# Design review: a minibinder on the helical face of a STAS domain

The surface covered by this binder was a largely hydrophobic patch of helices and adjoining loops, edged with polar and charged side chains. It belonged to a STAS domain-containing protein from Actinomycetota.

Target sequence: MNVIESAIGGVPLVVVEGDLDYSSKQEARDAVGEIFQGPFPPTSLLFDLTDCTFLDSGGLGVLLYALAQLPDHGWLGIIGASAGTNRVLTYTGFLDHERVRFFSSRSDAAATLAREKKLLQTRDRERMK

Starting binder, 63 residues: PPFDEPGMSEEEKRKRRAVYIIAKLKYRVYILKGIFKNDPEIQKILDRIDDELDELVRAIEAA

Co-folded model of the target and the binder:
């Protein structure tokens, strides 16, 4: 299992390749911990699960840990996921959480975040009048 | 059953179903922790339950 850190639209991104389960969860949990221990802890975080081949209750624990680190006004985004992984996230109720967002792809996430950023910039300019 | 895969033994099917039931319980424990976020005694109890759910998965997979 490989964990790669990146960013989309200024939101930190954790990319999971391989299994995210009890045996592999510590690497992913450490990556999340490092993100929040930095000098600028984020208000939102993305997980790309497109290449995540298996997710169990241990892997869910990592996602819940990440969600717990985020402030109440922040969100956790899930990108992609196999049909099997989606069934787990749906069955557990995780995808119904009010601070959890789903994106079908990195491109979907990037476009959505860019649109939201432009809307905020327009609102801020109008409020400065 | 939505978690079965081709070629799984009946033993493997039972273990997988049990682990996913435990995943659902872990999410419900997380929700309870949010509801009682300002109660340290309840937080300690919920943390113990979450730890025991992890131990239960270990026991199931080793069986």
């Amino acid at each position: 299992m490989n964990v790669i850190e990146s960013a989309i639209g200024g939101v930190p991104l954790v990319v999971v390749e391989g299994d995210l389960d009890y045996s592999s969860k510590q690497e992913a949990r450490d990556a999340v911990g490092e993100i929040f221990q930095g000098p600028f802890p984020p208000t939102s975080l993305l997980f790309d699960l497109t290449d995540c081949t298996f997710l169990d209750s241990g892997g869910l624990g990592v996602l819940l840990y990440a969600l717990a680190q985020l402030p109440d006004h922040g969100w956790l985004g899930i990108i992609g996921a196999s049909a099997g992984t989606n069934r787990v996230l749906t069955y557990t109720g995780f995808l119904d959480h009010e601070r959890v967002r789903f994106f079908s792809s990195r491109s979907d996430a990037a476009a959505t975040l860019a649109r939201e950023k432009k809307l905020l910039q327009t609102r801020d300019r109008e409020r400065m009048k | 059953p939505p978690f079965d895969e081709p070629g799984m033994s009946e033993e493997e099917k039972r273990k997988r179903r049990a682990v996913y039931i435990i995943a659902k319980l872990k999410y419900r424990v997380y929700i309870l922790k949010g509801i009682f976020k300002n109660d340290p005694e309840i937080q300690k109890i919920l943390d113990r339950i979450d730890d025991e759910l992890d131990e239960l998965v270990r026991a199931i997979e080793a069986a």

All structures and binding effects here were model predictions, and experiments might show something different.

The binder's first helix made most of the starting interface, helped by its N-terminal loop near target Y91 and its second helix near target Y22. Each variant was made from, and compared with, the best design at that point, called the parent. All changes were in the binder.

## V19L/Y27I

V19L/Y27I came out behind the starting design in the prediction. Binder V19 had only grazed target D56 and S57, whereas Y27 had rested against target L64, G93, F94 and H97 and hydrogen-bonded to the G93 backbone. The variant could not be placed reliably. Isoleucine lacks both ring and hydroxyl, making Y27I the likelier cause, though the changes were not separated.

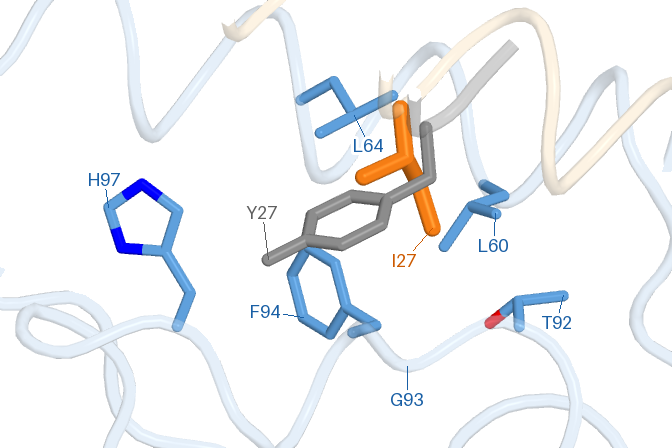
Y27I beside target L64, G93, F94 and H97, with the old side chain gray, the new one orange and target residues blue. Throughout, dashed lines are the polar contacts of just the one model drawn; some don't hold up in repeat predictions, and the text doesn't count them.

## Y20V

Y20V was predicted to bind about as well as the parent and was not kept. The tyrosine had hydrogen-bonded to the backbone of target L55 and touched D56 and V88; valine touched V88 and Y91. Elsewhere, binder R58 replaced D54 as the hydrogen-bond partner of target Y22. The new contacts may have offset the lost backbone bond.

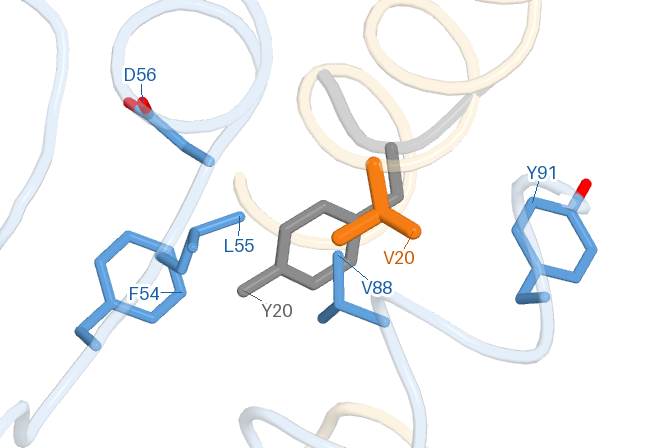
Y20V with target L55, D56, V88 and Y91.

## P2L

The calculation favored P2L, which became the parent. In the binder's N-terminal loop, proline had made a backbone hydrogen bond to target R87. Leucine instead lay against target Y91, and covering that aromatic ring with a longer nonpolar side chain plausibly accounted for the gain.

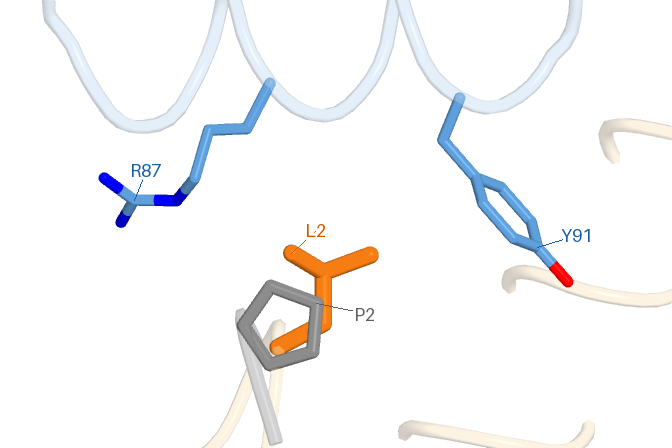
P2L with target R87 and Y91.

## A23E

A23E was predicted to bind worse and was dropped. The alanine, in the middle of the first helix, had sat against target S57. With glutamate the binder moved to a different pose, where E23 hydrogen-bonded to target S6 and formed a salt bridge with R106. The original site probably had no room for a long, charged side chain.

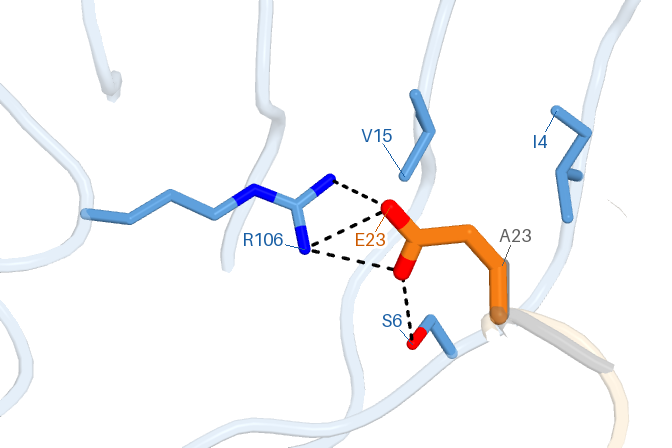
A23E near target S6 and R106, with the old binder laid onto the new pose.

## R16M/I21M

R16M/I21M fell far behind the parent in the prediction. Binder R16 had leaned on target F54, while I21 had only brushed target Y91; the variant had no dependable pose. Methionine keeps much of arginine's length but lacks the flat, charged group that pairs well with aromatic rings. That loss may have mattered, although I21M could also have contributed.

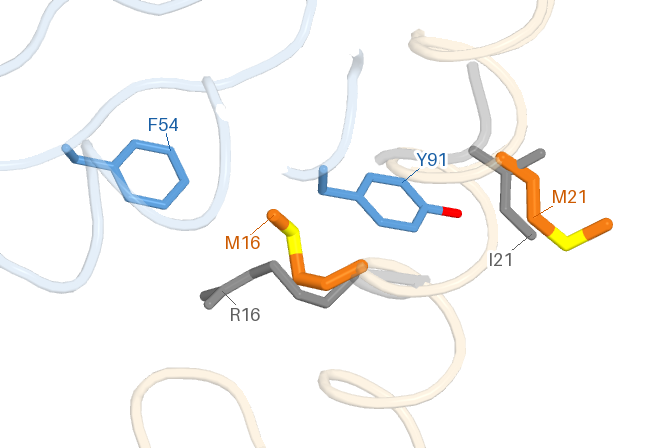
R16M/I21M near target F54 and Y91, with the variant laid onto the parent's pose.

## I21V/Y30L

The calculation disfavored I21V/Y30L. Binder Y30 had covered target L64, L67 and A68 and hydrogen-bonded to R99. The variant bound in another modelled pose, with L30 against target A7, G10 and P12, and V21 without a lasting contact. Leucine may have covered the original patch less well than a ring, but its effect was not isolated.

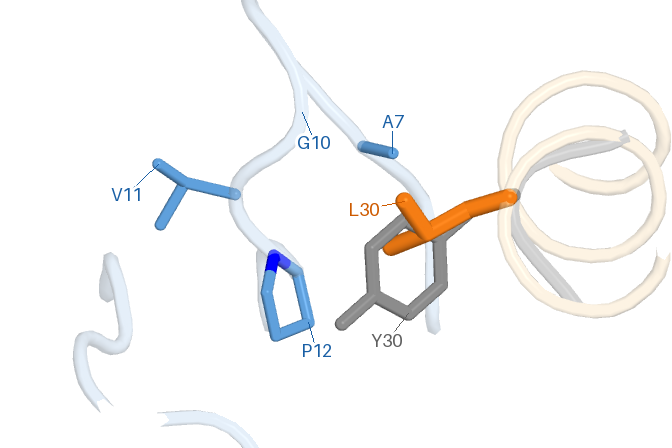
Y30L near target A7, G10 and P12, with the old binder laid onto the new pose.

## R58I

R58I left the prediction essentially unchanged, so the parent stayed. On the second helix, arginine had both touched and hydrogen-bonded to target Y22. Isoleucine kept only the nonpolar contact, suggesting that this hydrogen bond added little.

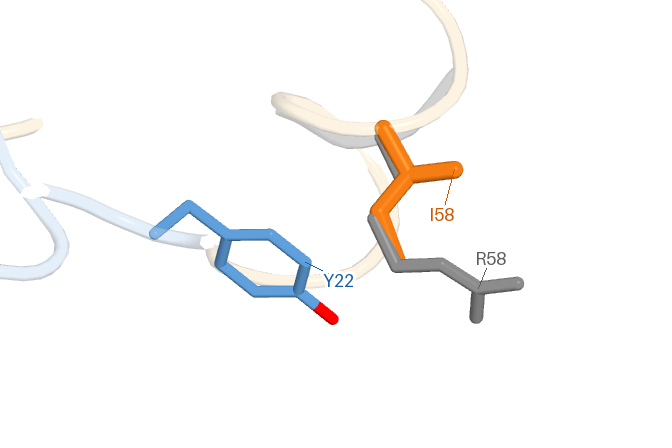
R58I with target Y22.

## F3M/Y20F

With F3M/Y20F, the design was predicted to bind worse. Binder F3 had nestled against target R87, V88 and Y91, whereas methionine found no stable partner. F20 retained the tyrosine's contacts with target F54, D56 and V88 but had no hydroxyl for the L55 backbone. Since Y20V had given up that bond without a net cost, the loss of the F3 ring was a plausible but unproven cause.

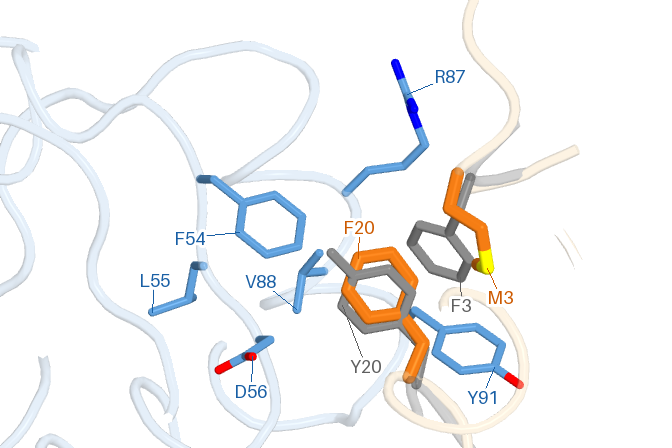
F3M/Y20F with target F54, L55, D56, R87, V88 and Y91.

## R16F

R16F was strongly disfavored by the calculation. Arginine's contact with target F54 gave way to a complex with no reliable arrangement. Two phenylalanines can stack in principle, but this single change suggested that the site needed arginine's charge or shape more than added hydrophobicity, in keeping with R16M/I21M.

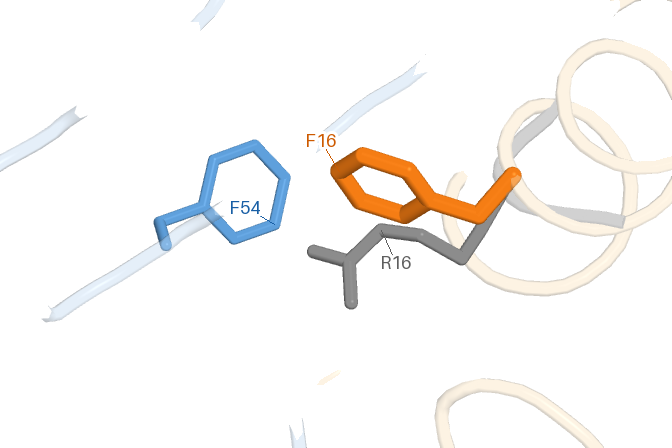
R16F near target F54, with the variant laid onto the parent's pose.

## Y20Q/Y30F

Y20Q/Y30F came out ahead in the prediction and joined P2L in the parent. The amide of binder Q20 preserved the hydrogen bond to the target L55 backbone, and the side chain still touched D56 and V88, though no longer F54. Binder F30 stayed on target L64, L67 and A68, lost the bond to R99 and reached H97.

Binder L2 also gained a backbone hydrogen bond to target R87, while binder F3, K26 and D54 lost contacts with target R87, S57 and K25, respectively. Each new residue kept a main function of its tyrosine, but the contacts did not reveal which brought the gain.

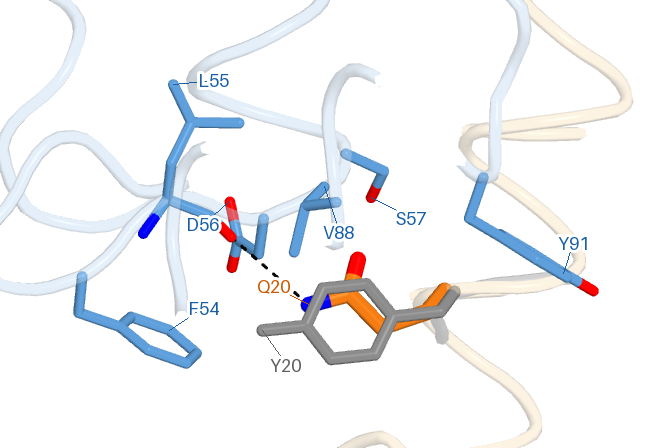
Y20Q with target F54, L55, D56 and V88.

## A23Q/Y27W

A23Q/Y27W was predicted to bind far worse. Binder A23 had fitted against target S57, and Y27 among target L64, G93, F94 and H97. Once both were enlarged, no trustworthy pose emerged. Crowding at either position was a reasonable explanation, and tryptophan also lacked the hydroxyl available to bond with G93.

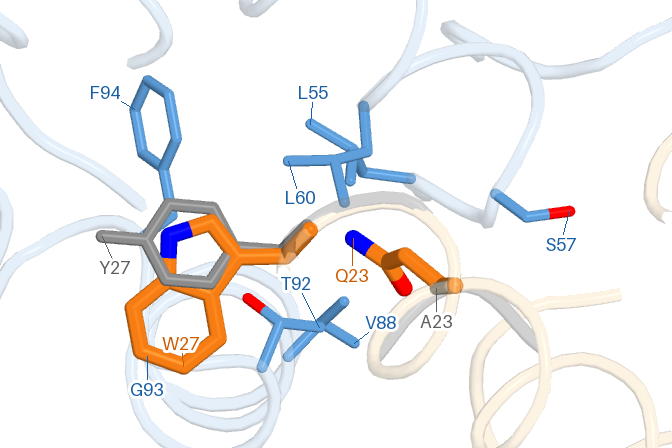
A23Q/Y27W near target S57, L60, G93 and F94, with the variant laid onto the parent's pose.

## A23W

The prediction put A23W far behind the parent. A bulky indole replaced the methyl group that had touched target S57, and the binder's placement became uncertain. Together with the glutamate and glutamine variants, this implied that the helix approached the target too closely here for a large side chain.

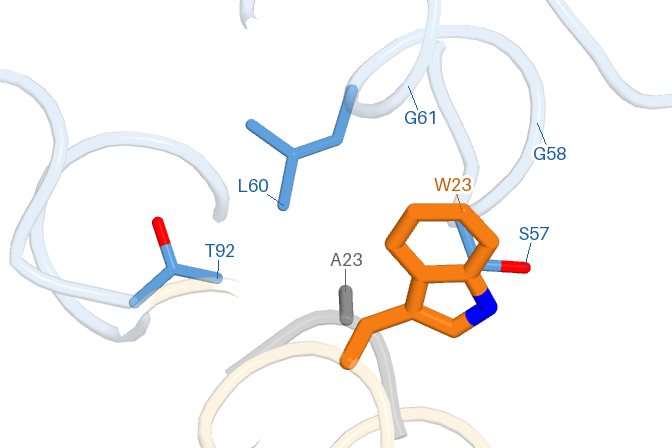
A23W with target S57, G58, L60 and G61.

## K24Y/F30L

The calculation heavily disfavored K24Y/F30L. Binder K24 had lain along target Y91 and T92 and hydrogen-bonded to the Y91 backbone, while F30 had covered target L64, L67, A68 and H97. The variant settled into no clear pose. Leucine at position 30 had again accompanied a setback, but replacing a flexible lysine with a broad ring could have been equally responsible.

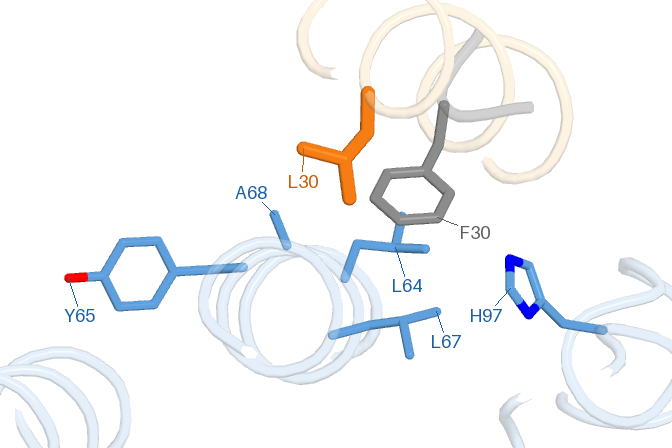
F30L with target L64, L67, A68 and H97.

## Q20K/I21V

Q20K/I21V came out far behind in the prediction. Lysine lost glutamine's hydrogen bond to target L55 and its contacts with D56 and V88, and merely skimmed Y91. V21, like isoleucine, hardly reached that ring. Binder L2 and F3 also came away from target Y91, and L2 lost its bond to R87, although other contacts formed with target S57, K25 and Y22. A positive charge may have been poorly accommodated beside target V88, but a cost from I21V could not be excluded.

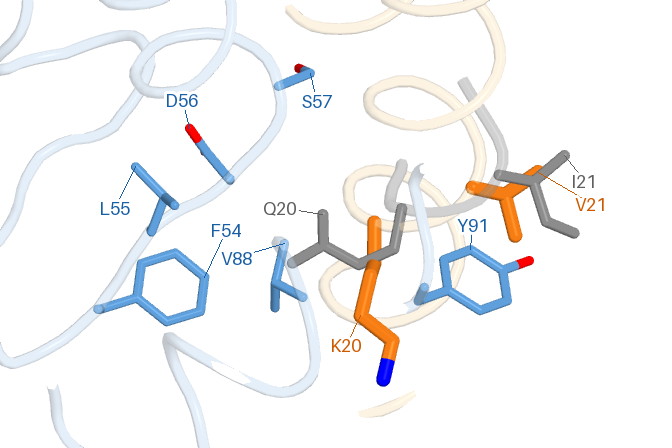
Q20K/I21V with target L55, D56, V88 and Y91.

## G34E

G34E was predicted to bind better and was carried forward. Glycine, late in the first helix, had made no persistent contact. Glutamate touched and hydrogen-bonded to target H97 and formed a salt bridge with R99. Binder F30 gave up its own contact with H97, and K26 returned to target S57. The gain probably came from pairing a carboxylate with this basic edge, perhaps helped by glutamate's greater preference for helices.

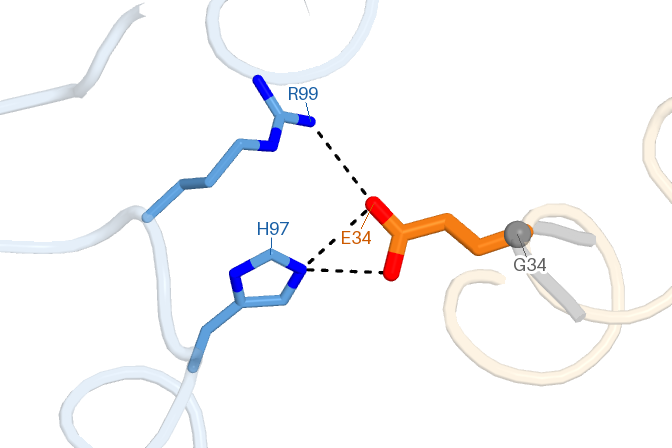
G34E with target H97 and R99.

## L2P/Y27R

For L2P/Y27R, predicted binding was far worse. Binder L2 had contacted target R87 and Y91, and Y27 had occupied the site around target L64 and F94; no credible pose remained. Because the starting design had held its pose with P2, the more likely cause was a charged arginine in the tyrosine's largely nonpolar site.

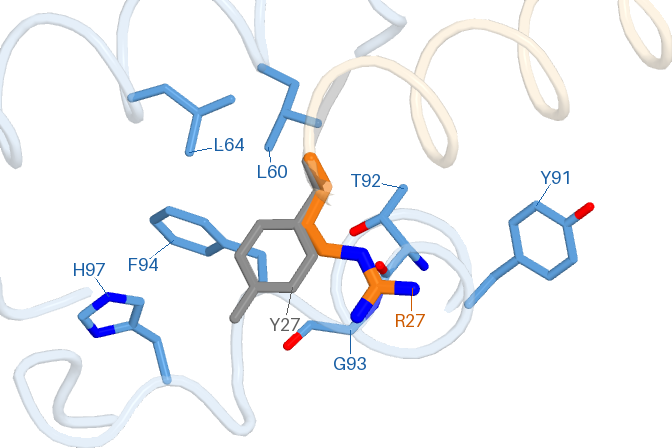
Y27R near target L64, G93, F94 and H97, with the variant laid onto the parent's pose.

## K37P/E61Y

K37P/E61Y was favored by the calculation and became the parent. Proline, in the loop between the binder's helices, gave up lysine's salt bridge with target D72 and made no steady contact of its own. On the second helix, E61 had lacked a stable partner, whereas tyrosine hydrogen-bonded to target D56.

E61 had been close to that aspartate in the starting design, so exchanging a like charge for a hydrogen-bond donor made chemical sense. Proline might also have stiffened the loop, and neither change was tested alone.

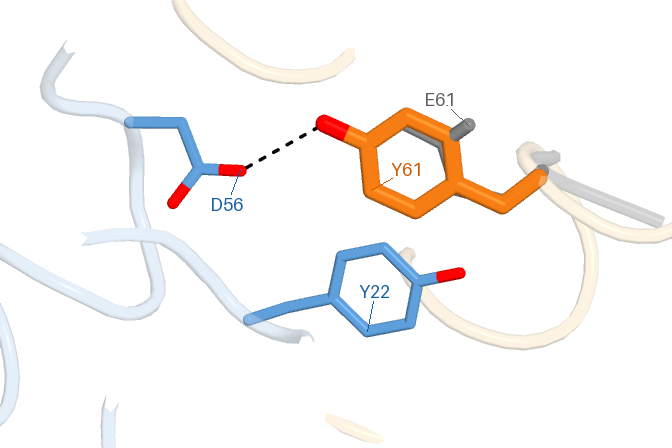
E61Y with target Y22 and D56.

## K24R/Y27F

K24R/Y27F trailed the parent in the prediction and was not kept. Arginine retained lysine's contacts with target Y91 and T92, and phenylalanine retained tyrosine's with target L64, T92, G93, F94 and H97. The visible loss was the hydrogen bond to the G93 backbone. This pointed to a role for the Y27 hydroxyl, although K24R may have carried its own cost.

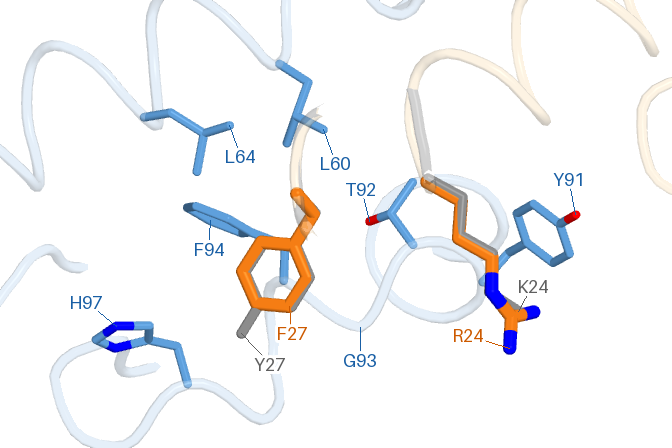
K24R/Y27F with target L64, Y91, T92, G93, F94 and H97.

## The final design: P2L/Y20Q/Y30F/G34E/K37P/E61Y

The best design was predicted to bind far better than the starting one, with a confidently modelled interface.

Final sequence: PLFDEPGMSEEEKRKRRAVQIIAKLKYRVFILKEIFPNDPEIQKILDRIDDELDELVRAIYAA

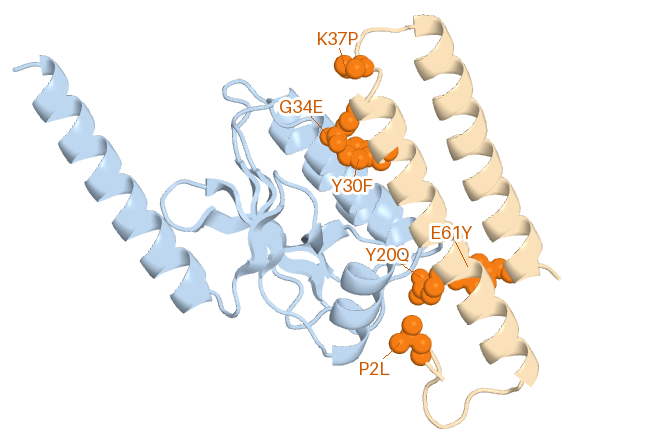
The final complex, with the target pale blue, the binder pale orange and side chains that differ from the start as orange spheres.

## What the predictions favored on this target

The binder's first helix carried the interface. The predictions favored arginine at 16 against target F54, a small alanine at 23 against S57, tyrosine at 27 reaching the G93 backbone, and an aromatic ring at 30 over L64, L67 and A68. At binder position 20, neutral glutamine bonded to the target L55 backbone, though valine was tolerated. Binder K24 remained along target Y91 and T92 and was never changed alone.

Around that core, the favored designs covered target Y91 with hydrophobic L2 and F3, met target H97 and R99 with acidic E34, and offered target D56 a hydrogen bond from Y61. Binder position 58 accepted either arginine or isoleucine.

The clearest things to avoid were a bulky or acidic residue at 23 and phenylalanine at 16. Paired changes argued, less directly, against methionine at 3 or 16, lysine at 20, leucine at 30, and all the replacements tried for I21, K24 and Y27.